Fitting an antibody to an ArsR-type helix-turn-helix protein

How does a binder grip a surface where acidic side chains lie among exposed leucines? Carboxylates are costly to take out of water unless they find polar partners, while leucines favor a close nonpolar cover. This mostly helical site on an HTH arsR-type domain-containing protein presents both, and the binder is an antibody Fv.

Target sequence: MSINAYPNFPVNELSRIFKLLSEPNRLRILCSMGLDCTPVSAIIAKTGLSQTNVSFHLRAMREAGVVKGERRGSFVFYCLYDYRLLDILSELEEWRSSSNTERQKQIV

Starting design: VH: EVQLQQSGGELAKPGASVKMSCKSSGYTGTAGVAHWAKQAAGAGLEWIGYIYLNIGVVAYNAAFKGKATLAADKSSSTAYMAAAALTSEDSAVYYCARGRKRDMDYWGQGTTLTVSS VL: DVLMTQAPLTLPVSLGDQASISCRSSQAVQHSGGINYLEWYLQKPGQSPALLIYKASNRFSGVPDRFSGSGSGTDFTLKISRVEAEDLGVYYCFQSLHAPLTFGGGTKLEIK

Predicted complex (target, then binder):
């Protein structure tokens, strides 16, 4: 099939986001934040990850537009750029678990 | 047909804790959120928080942080809210509601909590 | 927190009248894609709240077409073209974009 038949499908953009989110520690960090704007120290406490690890992943996610930094006094707080990402992750988990259930039902 | 069934009314003494449940039936899948809201007698609705049933992520209204704790069991499609250190100010009807997004498509019947003064 | 201010607080009407309820948010509840995360709920006497309108203007399943929502950004309106007795109760607006999610103070629709 010619790639020109589907010129608006965002192959590169979607691929970049999936690659970014394939890292388990990035998912742990996102879940620790939820809807809250969270300082790095709290993310470290909630995830159990090192400061270097958390800072590395937050930078990567900020550069990709997944999180944003927000200065509050002498601290920087991180928030999800768009909280709809949690809705997307919830739908993806539903899809994953439904598919797994179907495979398990066929093992009879 | 979607139904949300909440646990029965509670009578509690000051300082006690309670745990309420909200079980969904007929709802498609486990994606989305369960919300909780408070309505004191003669008052409006106040949002407490929500929980994503299948991923466990929570969000709280700051006014209820430390008062309310949300939990979920996705295998039984049940959301829970616990409230601690009860006072007469906690007497209210507590509603749960579910939506695939953040809207509240379906509501439970409410659980009345009465905390003796 | 996003403050949701409703007006009027009490709206007495005669059956068959048009009713109009306003909701103003202290911050825009419109996402960058133009979607307004603003809902309207009705709580009839003795009942749980029920969804009427989502995304500012979309009627939820089973909601009569005499209900319509409009507005964007910070200013929203719910209209009832011909009030019926079953429309009595308290109407709440709700914003679902910004944490914490917040209700308006309510508008009680009552018959004169």
């Amino acid at each position: 099939m010619s790639i020109n038949a589907y010129p608006n499908f965002p192959v590169n953009e979607l691929s970049r986001i999936f690659k970014l989110l394939s890292e388990p520690n990035r998912l742990r960090i996102l879940c620790s934040m939820g809807l809250d704007c969270t300082p790095v120290s709290a993310i470290i406490a909630k995830t159990g990850l090192s400061q270097t690890n958390v800072s590395f992943h937050l930078r990567a996610m900020r550069e990709a537009g997944v999180v944003k930094g927000e200065r509050r006094g002498s601290f920087v707080f991180y928030c999800l750029y768009d909280y709809r990402l949690l809705d997307i992750l919830s739908e993806l988990e539903e899809w994953r678990s439904s598919s797994n259930t179907e495979r398990q039902k066929q093992i009879v | 047909e979607v139904q949300l069934q909440q646990s029965g009314g509670e009578l509690a003494k000051p300082g006690a804790s309670v745990k309420m449940s909200c079980k969904s039936s007929g709802y498609t899948g486990t994606a989305g959120v369960a919300h909780w809201a408070k309505q004191a007698a003669g008052a409006g609705l106040e949002w407490i928080g929500y929980i994503y049933l299948n991923i466990g992520v929570v969000a709280y209204n700051a006014a209820f942080k430390g008062k309310a704790t949300l939990a979920a069991d996705k295998s039984s499609s049940t959301a829970y809210m616990a409230a601690a250190a009860l006072t007469s100010e906690d007497s209210a009807v507590y509603y749960c509601a579910r939506g695939r997004k953040r809207d509240m498509d379906y509501w439970g019947q409410g659980t009345t909590l009465t905390v003796s003064s | 927190d996003v403050l949701m201010t409703q007006a009027p607080l009490t709206l007495p009407v005669s059956l068959g009248d048009q009713a109009s309820i306003s909701c103003r948010s202290s911050q825009a509840v419109q996402h960058s894609g133009g979607i307004n995360y603003l809902e309207w709920y009705l709580q009839k006497p003795g009942q749980s709240p029920a969804l009427l309108i989502y995304k500012a203007s979309n009627r939820f399943s089973g909601v009569p077409d005499r209900f319509s929502g409009s507005g964007s950004g910070t200013d929203f309106t719910l209209k009832i073209s011909r009030v019926e007795a079953e429309d009595l109760g308290v109407y709440y607006c709700f914003q679902s974009l910004h944490a914490p999610l917040t209700f308006g103070g309510g508008t009680k629709l009552e018959i004169k």

None of these binders has been made or tested, so every structure and binding effect is a computed prediction. Binder residues are marked heavy or light, and numbering runs sequentially along each chain, without an antibody numbering scheme. Each mutant is built on the running best, initially the starting design, and compared with it.

Problem: Might the heavy Y52W mutant be expected to bind the target more poorly?

Solution: Yes, far poorer binding is expected. In CDR-H2, heavy Tyr52 lies against target Leu86, Asp87 and Ser90 and hydrogen-bonds to Asp87. Tryptophan is larger and lacks the hydroxyl, which may spoil that fit, but the mutant cannot be placed reliably on the target.

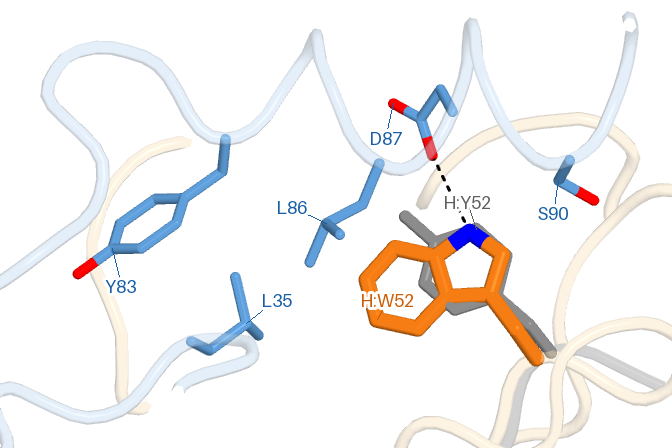
Heavy Y52W, with the old side chain gray, the new one orange, and target residues including Leu86, Asp87 and Ser90 blue. Dashes in these pictures mark polar contacts in a single prediction; a bond that most other predictions lack is treated as absent in the text.

Problem: Predict the consequence of heavy G29N for target engagement.

Solution: Probably no change. Heavy Gly29 in CDR-H1 only grazes target Glu94. Asparagine rests against it, and heavy Ala31 gains contact with target Ser90, but these additions appear to count for little. Glycine stays.

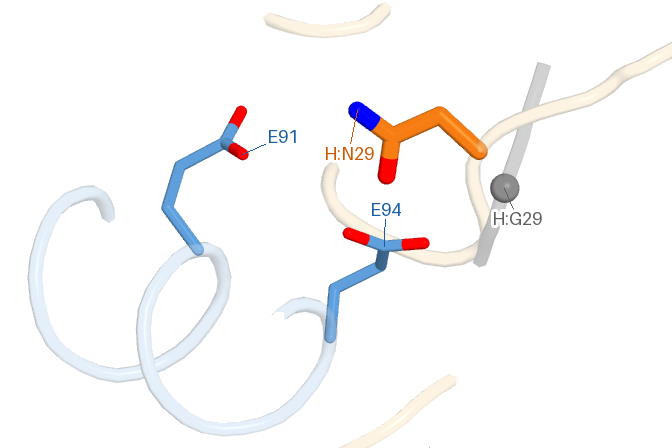
Heavy G29N beside target Glu91 and Glu94.

Problem: If we swap in heavy A31I, does the binder hold onto the target any differently?

Solution: Yes, its predicted hold weakens. Heavy Ala31 in CDR-H1 nestles against target Glu91 and Glu94. A branched side chain may be too bulky there, though no dependable bound structure emerges to confirm it.

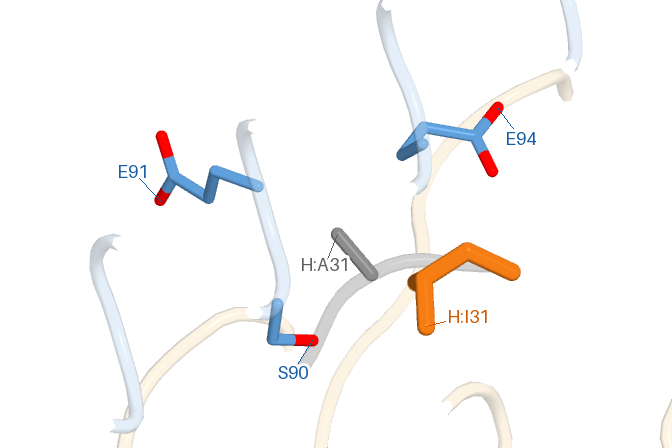
Heavy A31I with target Ser90, Glu91 and Glu94.

Problem: Might heavy I55F/R100K be expected to bind more poorly?

Solution: Yes, poorer binding is expected. Heavy Ile55 in CDR-H2 contacts target Ser90 and Glu93, whereas phenylalanine meets Leu89 and Ser90. In CDR-H3, heavy Arg100 lies along target Glu91 and forms a salt bridge with it; lysine pairs with Glu94 instead. Light Tyr37 gains a hydrogen bond to target Arg84. Either change could account for the net loss.

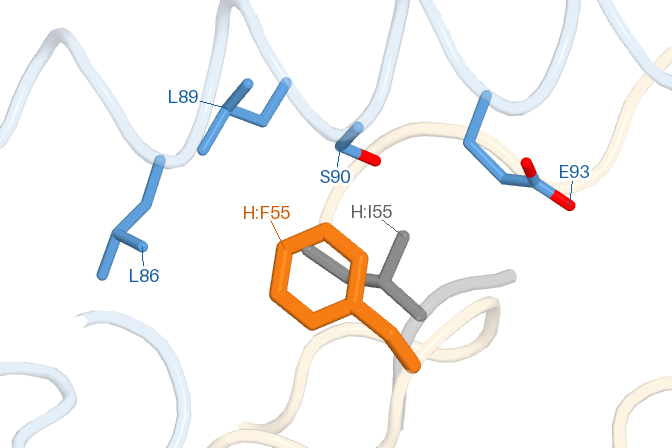
Heavy I55F with target Leu89, Ser90 and Glu93.

Problem: Predict the consequence of heavy V57D/light Y37F for engagement.

Solution: Probably much weaker engagement, with no trustworthy bound arrangement. Heavy Val57 in CDR-H2 covers target Cys31 and Leu86, while light Tyr37 in CDR-L1 just brushes target Arg84. Putting a charge against the nonpolar patch is a plausible cause, but its effect cannot be separated from that of the lost hydroxyl.

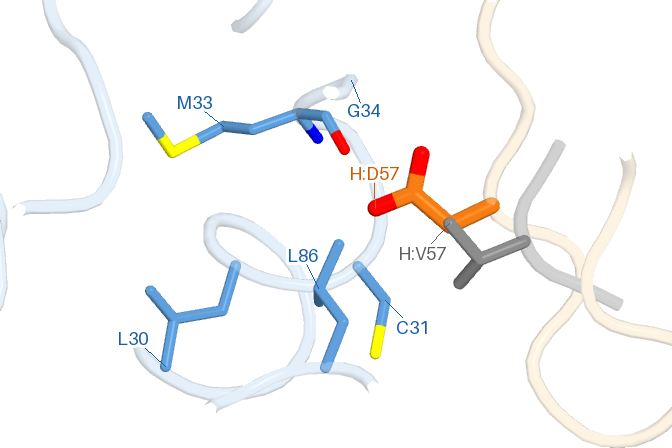
Heavy V57D near target Cys31, Gly34 and Leu86.

Problem: With heavy G29T/I55V swapped in, does the binder hold on any differently?

Solution: Yes, it is predicted to hold less well. Threonine adds bulk near target Glu94, and valine shortens the side chain that meets target Ser90 and Glu93. The mutant's placement is uncertain, so contacts cannot settle the cause.

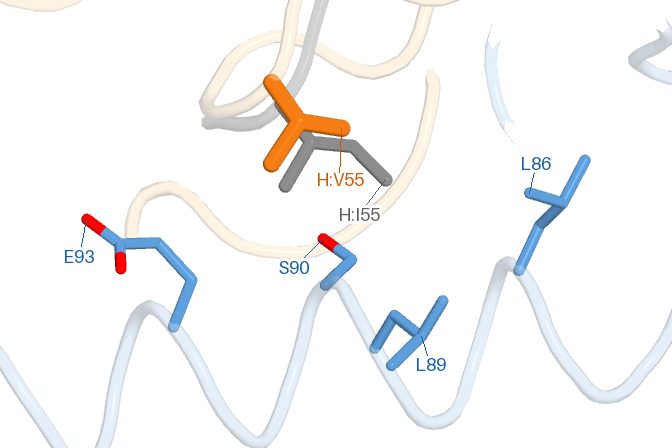
Heavy I55V with target Leu89, Ser90 and Glu93.

Problem: Might heavy I55L be expected to bind more poorly?

Solution: No; it should bind better. Leucine keeps the contact with target Ser90 and trades Glu93 for Leu89. Moving the branch point outward seems to give this nonpolar side chain a more suitable partner. Phenylalanine reaches the same residues in the earlier double mutant, so touching them does not guarantee a gain. Heavy I55L is carried forward.

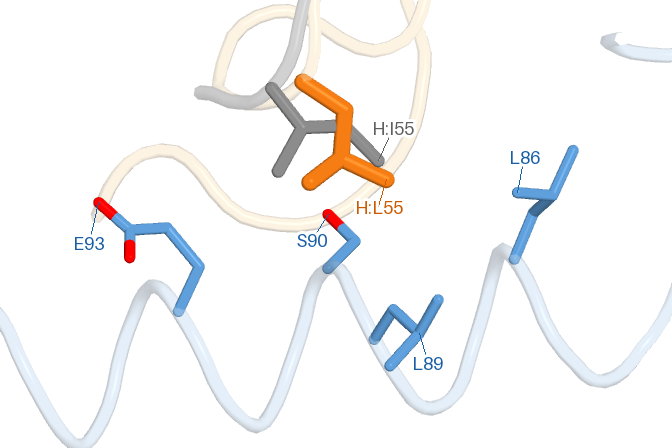
Heavy I55L with target Leu89, Ser90 and Glu93.

Problem: Predict the consequence of heavy Y50V/light G33D for engagement.

Solution: Probably stronger engagement. In CDR-H2, valine gives up most of heavy Tyr50's contact with target Leu35. In CDR-L1, light Gly33 has no lasting partner, but aspartate forms a salt bridge with target Arg84, despite the like charge of Asp82 nearby. Heavy Ala31 and Arg100 gain a backbone hydrogen bond and a salt bridge, respectively, to target Glu94. Heavy Thr30 loses a hydrogen bond to that residue, and heavy Lys65 loses its pairing with target Asp36. Neither change can be credited alone, and both join the running best.

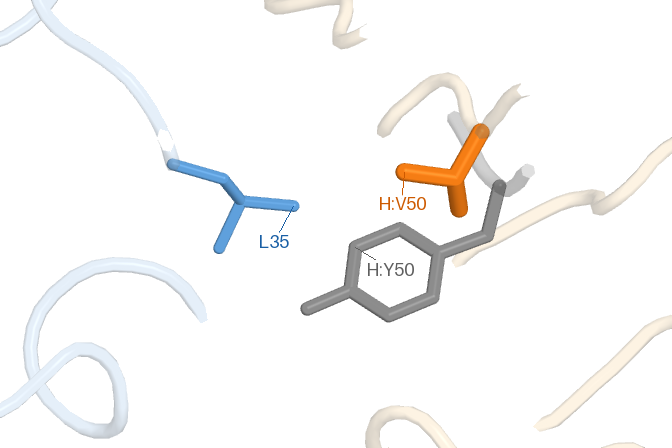
Heavy Y50V beside target Leu35.

Problem: If we swap in heavy G32P, does the hold change?

Solution: Yes, it is predicted to loosen greatly. Heavy Gly32 in CDR-H1 makes a backbone hydrogen bond to target Ser90, while proline only skims Ser90 and Glu94. Heavy Thr30 and Ala31 also lose their backbone bonds to target Glu94. Proline lacks an amide hydrogen and restricts the backbone, so it probably unseats this stretch of loop.

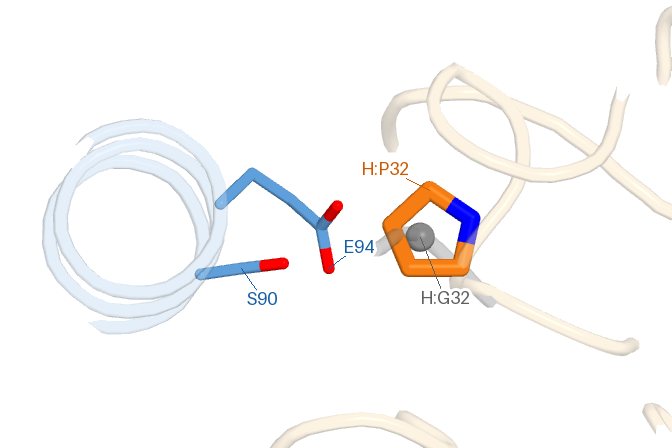
Heavy G32P with target Ser90 and Glu94, the old binder laid onto the new pose.

Problem: Might light A99S be expected to bind more poorly?

Solution: No; predicted binding is similar. Light Ala99 in CDR-L3 sits at the fringe of target Leu35 and Asp36, and serine adds a hydrogen bond to Asp36. That bond may merely replace one with water. Alanine is retained.

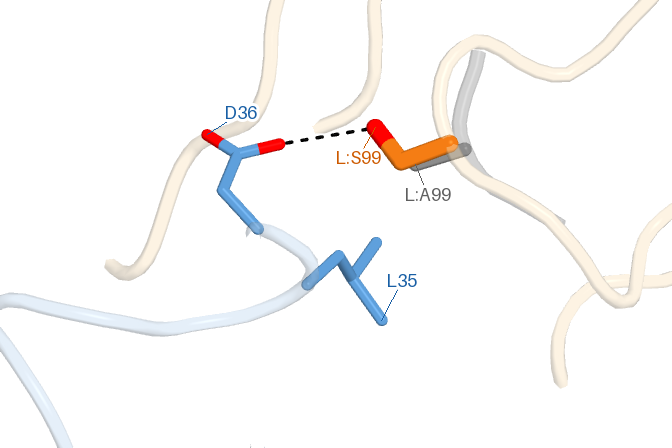
Light A99S beside target Leu35 and Asp36.

Problem: Predict the consequence of heavy Y52V/light D33Q for engagement.

Solution: Probably much weaker engagement. Valine gives up heavy Tyr52's broad contact with the helix and its hydrogen bond to target Asp87, scarcely reaching Leu35 and Ser90. Neutral glutamine loses light Asp33's salt bridge to target Arg84. Both losses may contribute.

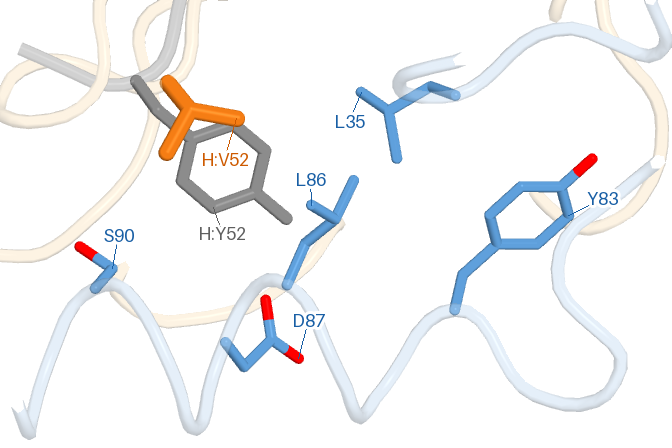
Heavy Y52V with target Leu35, Leu86, Asp87 and Ser90.

Problem: Does swapping in heavy Y52N/light Y37A alter the binder's hold?

Solution: Yes, a weaker hold is predicted. Heavy Asn52 hydrogen-bonds to target Ser90 but lacks tyrosine's contacts with Leu86 and Asp87, and heavy Gly32 loses its own bond to that serine. Light Ala37 gives up only a faint touch on target Arg84, so the missing heavy-chain ring is the likelier, though unproven, cause.

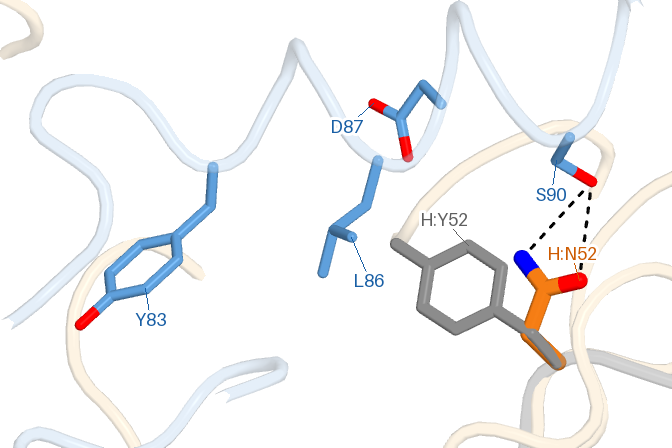
Heavy Y52N with target Leu86, Asp87 and Ser90.

Problem: Might heavy G32H be expected to bind more poorly?

Solution: Yes, poorer binding is expected. Histidine hydrogen-bonds to target Ser90 in place of glycine's backbone bond, but heavy Thr30 and Ala31 lose their backbone bonds to target Glu94. As with proline, making room for a side chain seems to displace its neighbors.

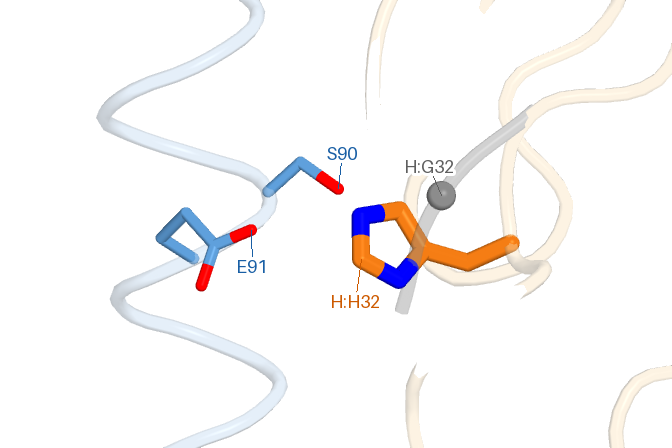
Heavy G32H with target Ser90 and Glu91, the old binder superimposed on the new pose.

Problem: Predict the consequence of heavy G32I for engagement.

Solution: Probably weaker engagement. Isoleucine leans on target Glu94 but lacks glycine's bond to Ser90. The neighboring backbone bonds vanish again, as does heavy Ala31's contact with target Glu91. Such different replacements causing the same losses suggests that the loop needs glycine's small size or flexibility.

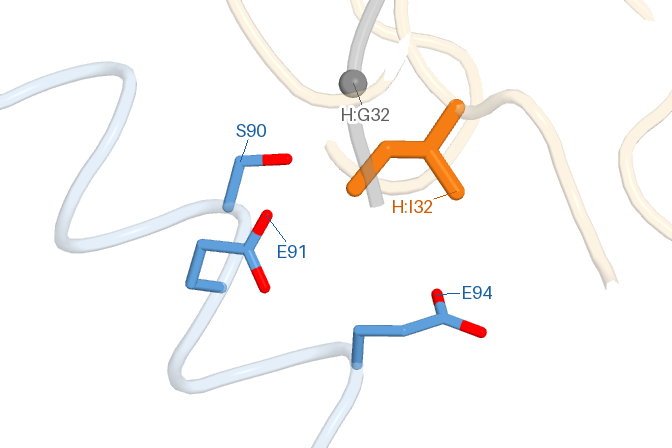
Heavy G32I with target Ser90, Glu91 and Glu94.

Problem: If we swap in light H31Y/Y37L, does the binder hold on any differently?

Solution: Yes, it is predicted to hold on better. In the running best, light His31 of CDR-L1 rests on target Asp82; tyrosine spans both Asp82 and Arg84. Light Leu37 drops a marginal contact with that arginine, while heavy Arg102 and light Ala99 settle against target Leu35. The larger ring at light position 31 may provide better cover, but neither change is tried alone. Both are carried forward.

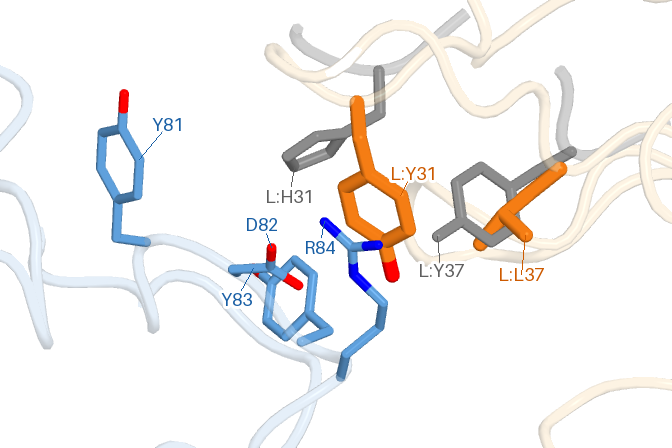
Light H31Y/Y37L with target Tyr81, Asp82, Tyr83 and Arg84.

Problem: Might heavy L55Y/light I35P be expected to bind more poorly?

Solution: Yes, far poorer binding is expected. Tyrosine may crowd the spot where heavy Leu55 meets target Leu89 and Ser90. Light Ile35 hardly reaches target Arg84, but proline could reshape CDR-L1. Without a reliable model of the complex, both ideas remain conjecture.

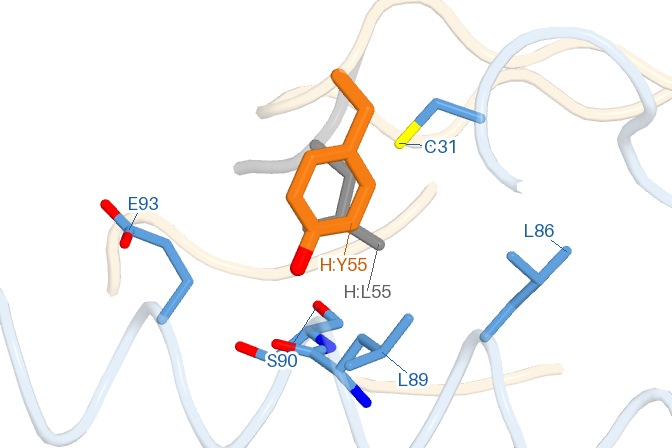
Heavy L55Y with target Leu86, Leu89, Ser90 and Glu93.

Problem: Predict the consequence of heavy G29L/Y52W for engagement.

Solution: Probably much weaker engagement. Heavy Leu29 finds no steady partner where glycine grazes target Glu94. Heavy Trp52 still touches target Leu35 and Leu86 and hydrogen-bonds to Asp87, but lacks tyrosine's close fit against Asp87 and Ser90. The CDR-H1 backbone bonds to target Glu94 also disappear. Heavy Y52W alone fares similarly in the starting design, making it the main suspect.

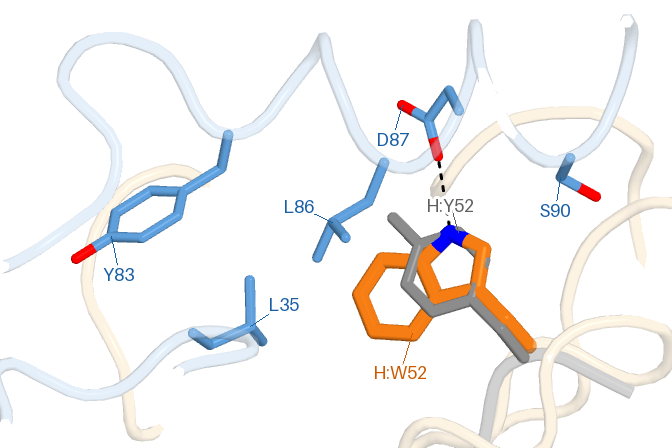
Heavy Y52W with target Leu35, Leu86, Asp87 and Ser90.

Problem: With heavy T30K/L55S swapped in, is the hold any different?

Solution: Yes, the predicted hold is far weaker. Heavy Lys30 keeps threonine's backbone bond to target Glu94 and adds packing there, but heavy Ser55 loses leucine's contacts with target Leu89 and Ser90. Heavy Tyr52 also parts from target Ser90, and heavy Arg100 from target Glu94. Lost nonpolar cover is a reasonable explanation, though lysine may share the blame.

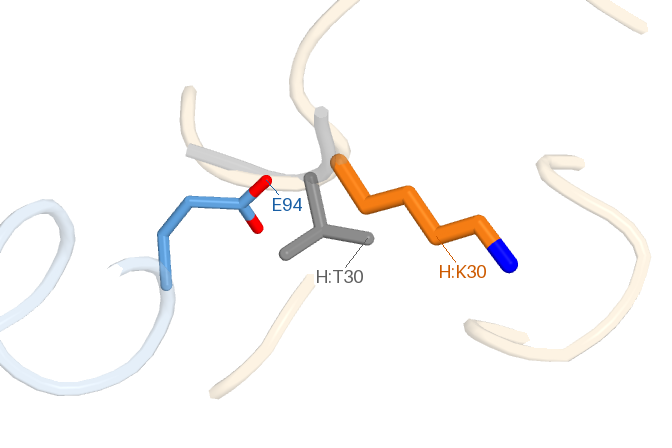
Heavy T30K beside target Glu94.

The overall best design combines heavy Y50V/I55L with light H31Y/G33D/Y37L. It is predicted to bind far better than the starting design, and its interface is modelled with confidence.

Final design: VH: EVQLQQSGGELAKPGASVKMSCKSSGYTGTAGVAHWAKQAAGAGLEWIGVIYLNLGVVAYNAAFKGKATLAADKSSSTAYMAAAALTSEDSAVYYCARGRKRDMDYWGQGTTLTVSS VL: DVLMTQAPLTLPVSLGDQASISCRSSQAVQYSDGINLLEWYLQKPGQSPALLIYKASNRFSGVPDRFSGSGSGTDFTLKISRVEAEDLGVYYCFQSLHAPLTFGGGTKLEIK

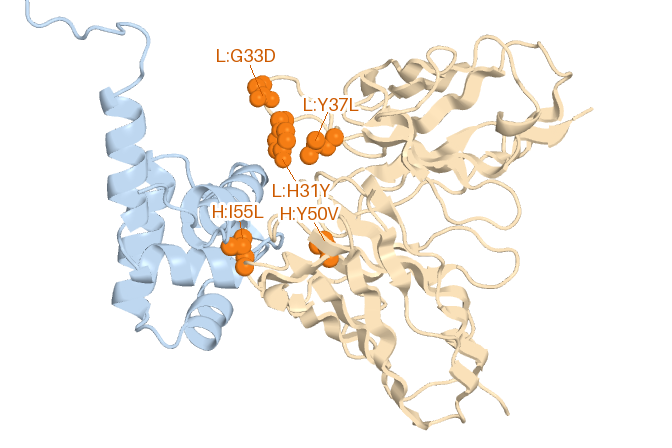
The whole final complex, with the target pale blue, the binder pale orange and side chains that differ from the start as orange spheres.

What, then, does this target want from a binder? The predictions favor a close fit along the helix from target Leu86 to Glu94. Small residues, heavy Ala31 and Gly32, appear to let CDR-H1 form backbone hydrogen bonds there. Heavy position 52 favors tyrosine, which covers the helix and bonds to target Asp87, while heavy Asn54 bonds to target Ser90. Medium-sized nonpolar side chains suit the adjoining patch, with heavy Leu55 on target Leu89 and heavy Val57 on target Cys31.

Around that core, the favored design pairs heavy Lys74, Arg100 and Arg102 with the target's carboxylates, and meets target Arg84 with an aromatic ring at light position 31 and an acid at light position 33. Extra contacts from heavy Asn29 or light Ser99 bring no predicted gain. The predictions argue against added bulk at heavy positions 31 and 32 and against replacing heavy Tyr52. More tentatively, since the evidence comes from paired changes, they disfavor a small or aromatic residue at heavy position 55 and a negative charge at heavy position 57.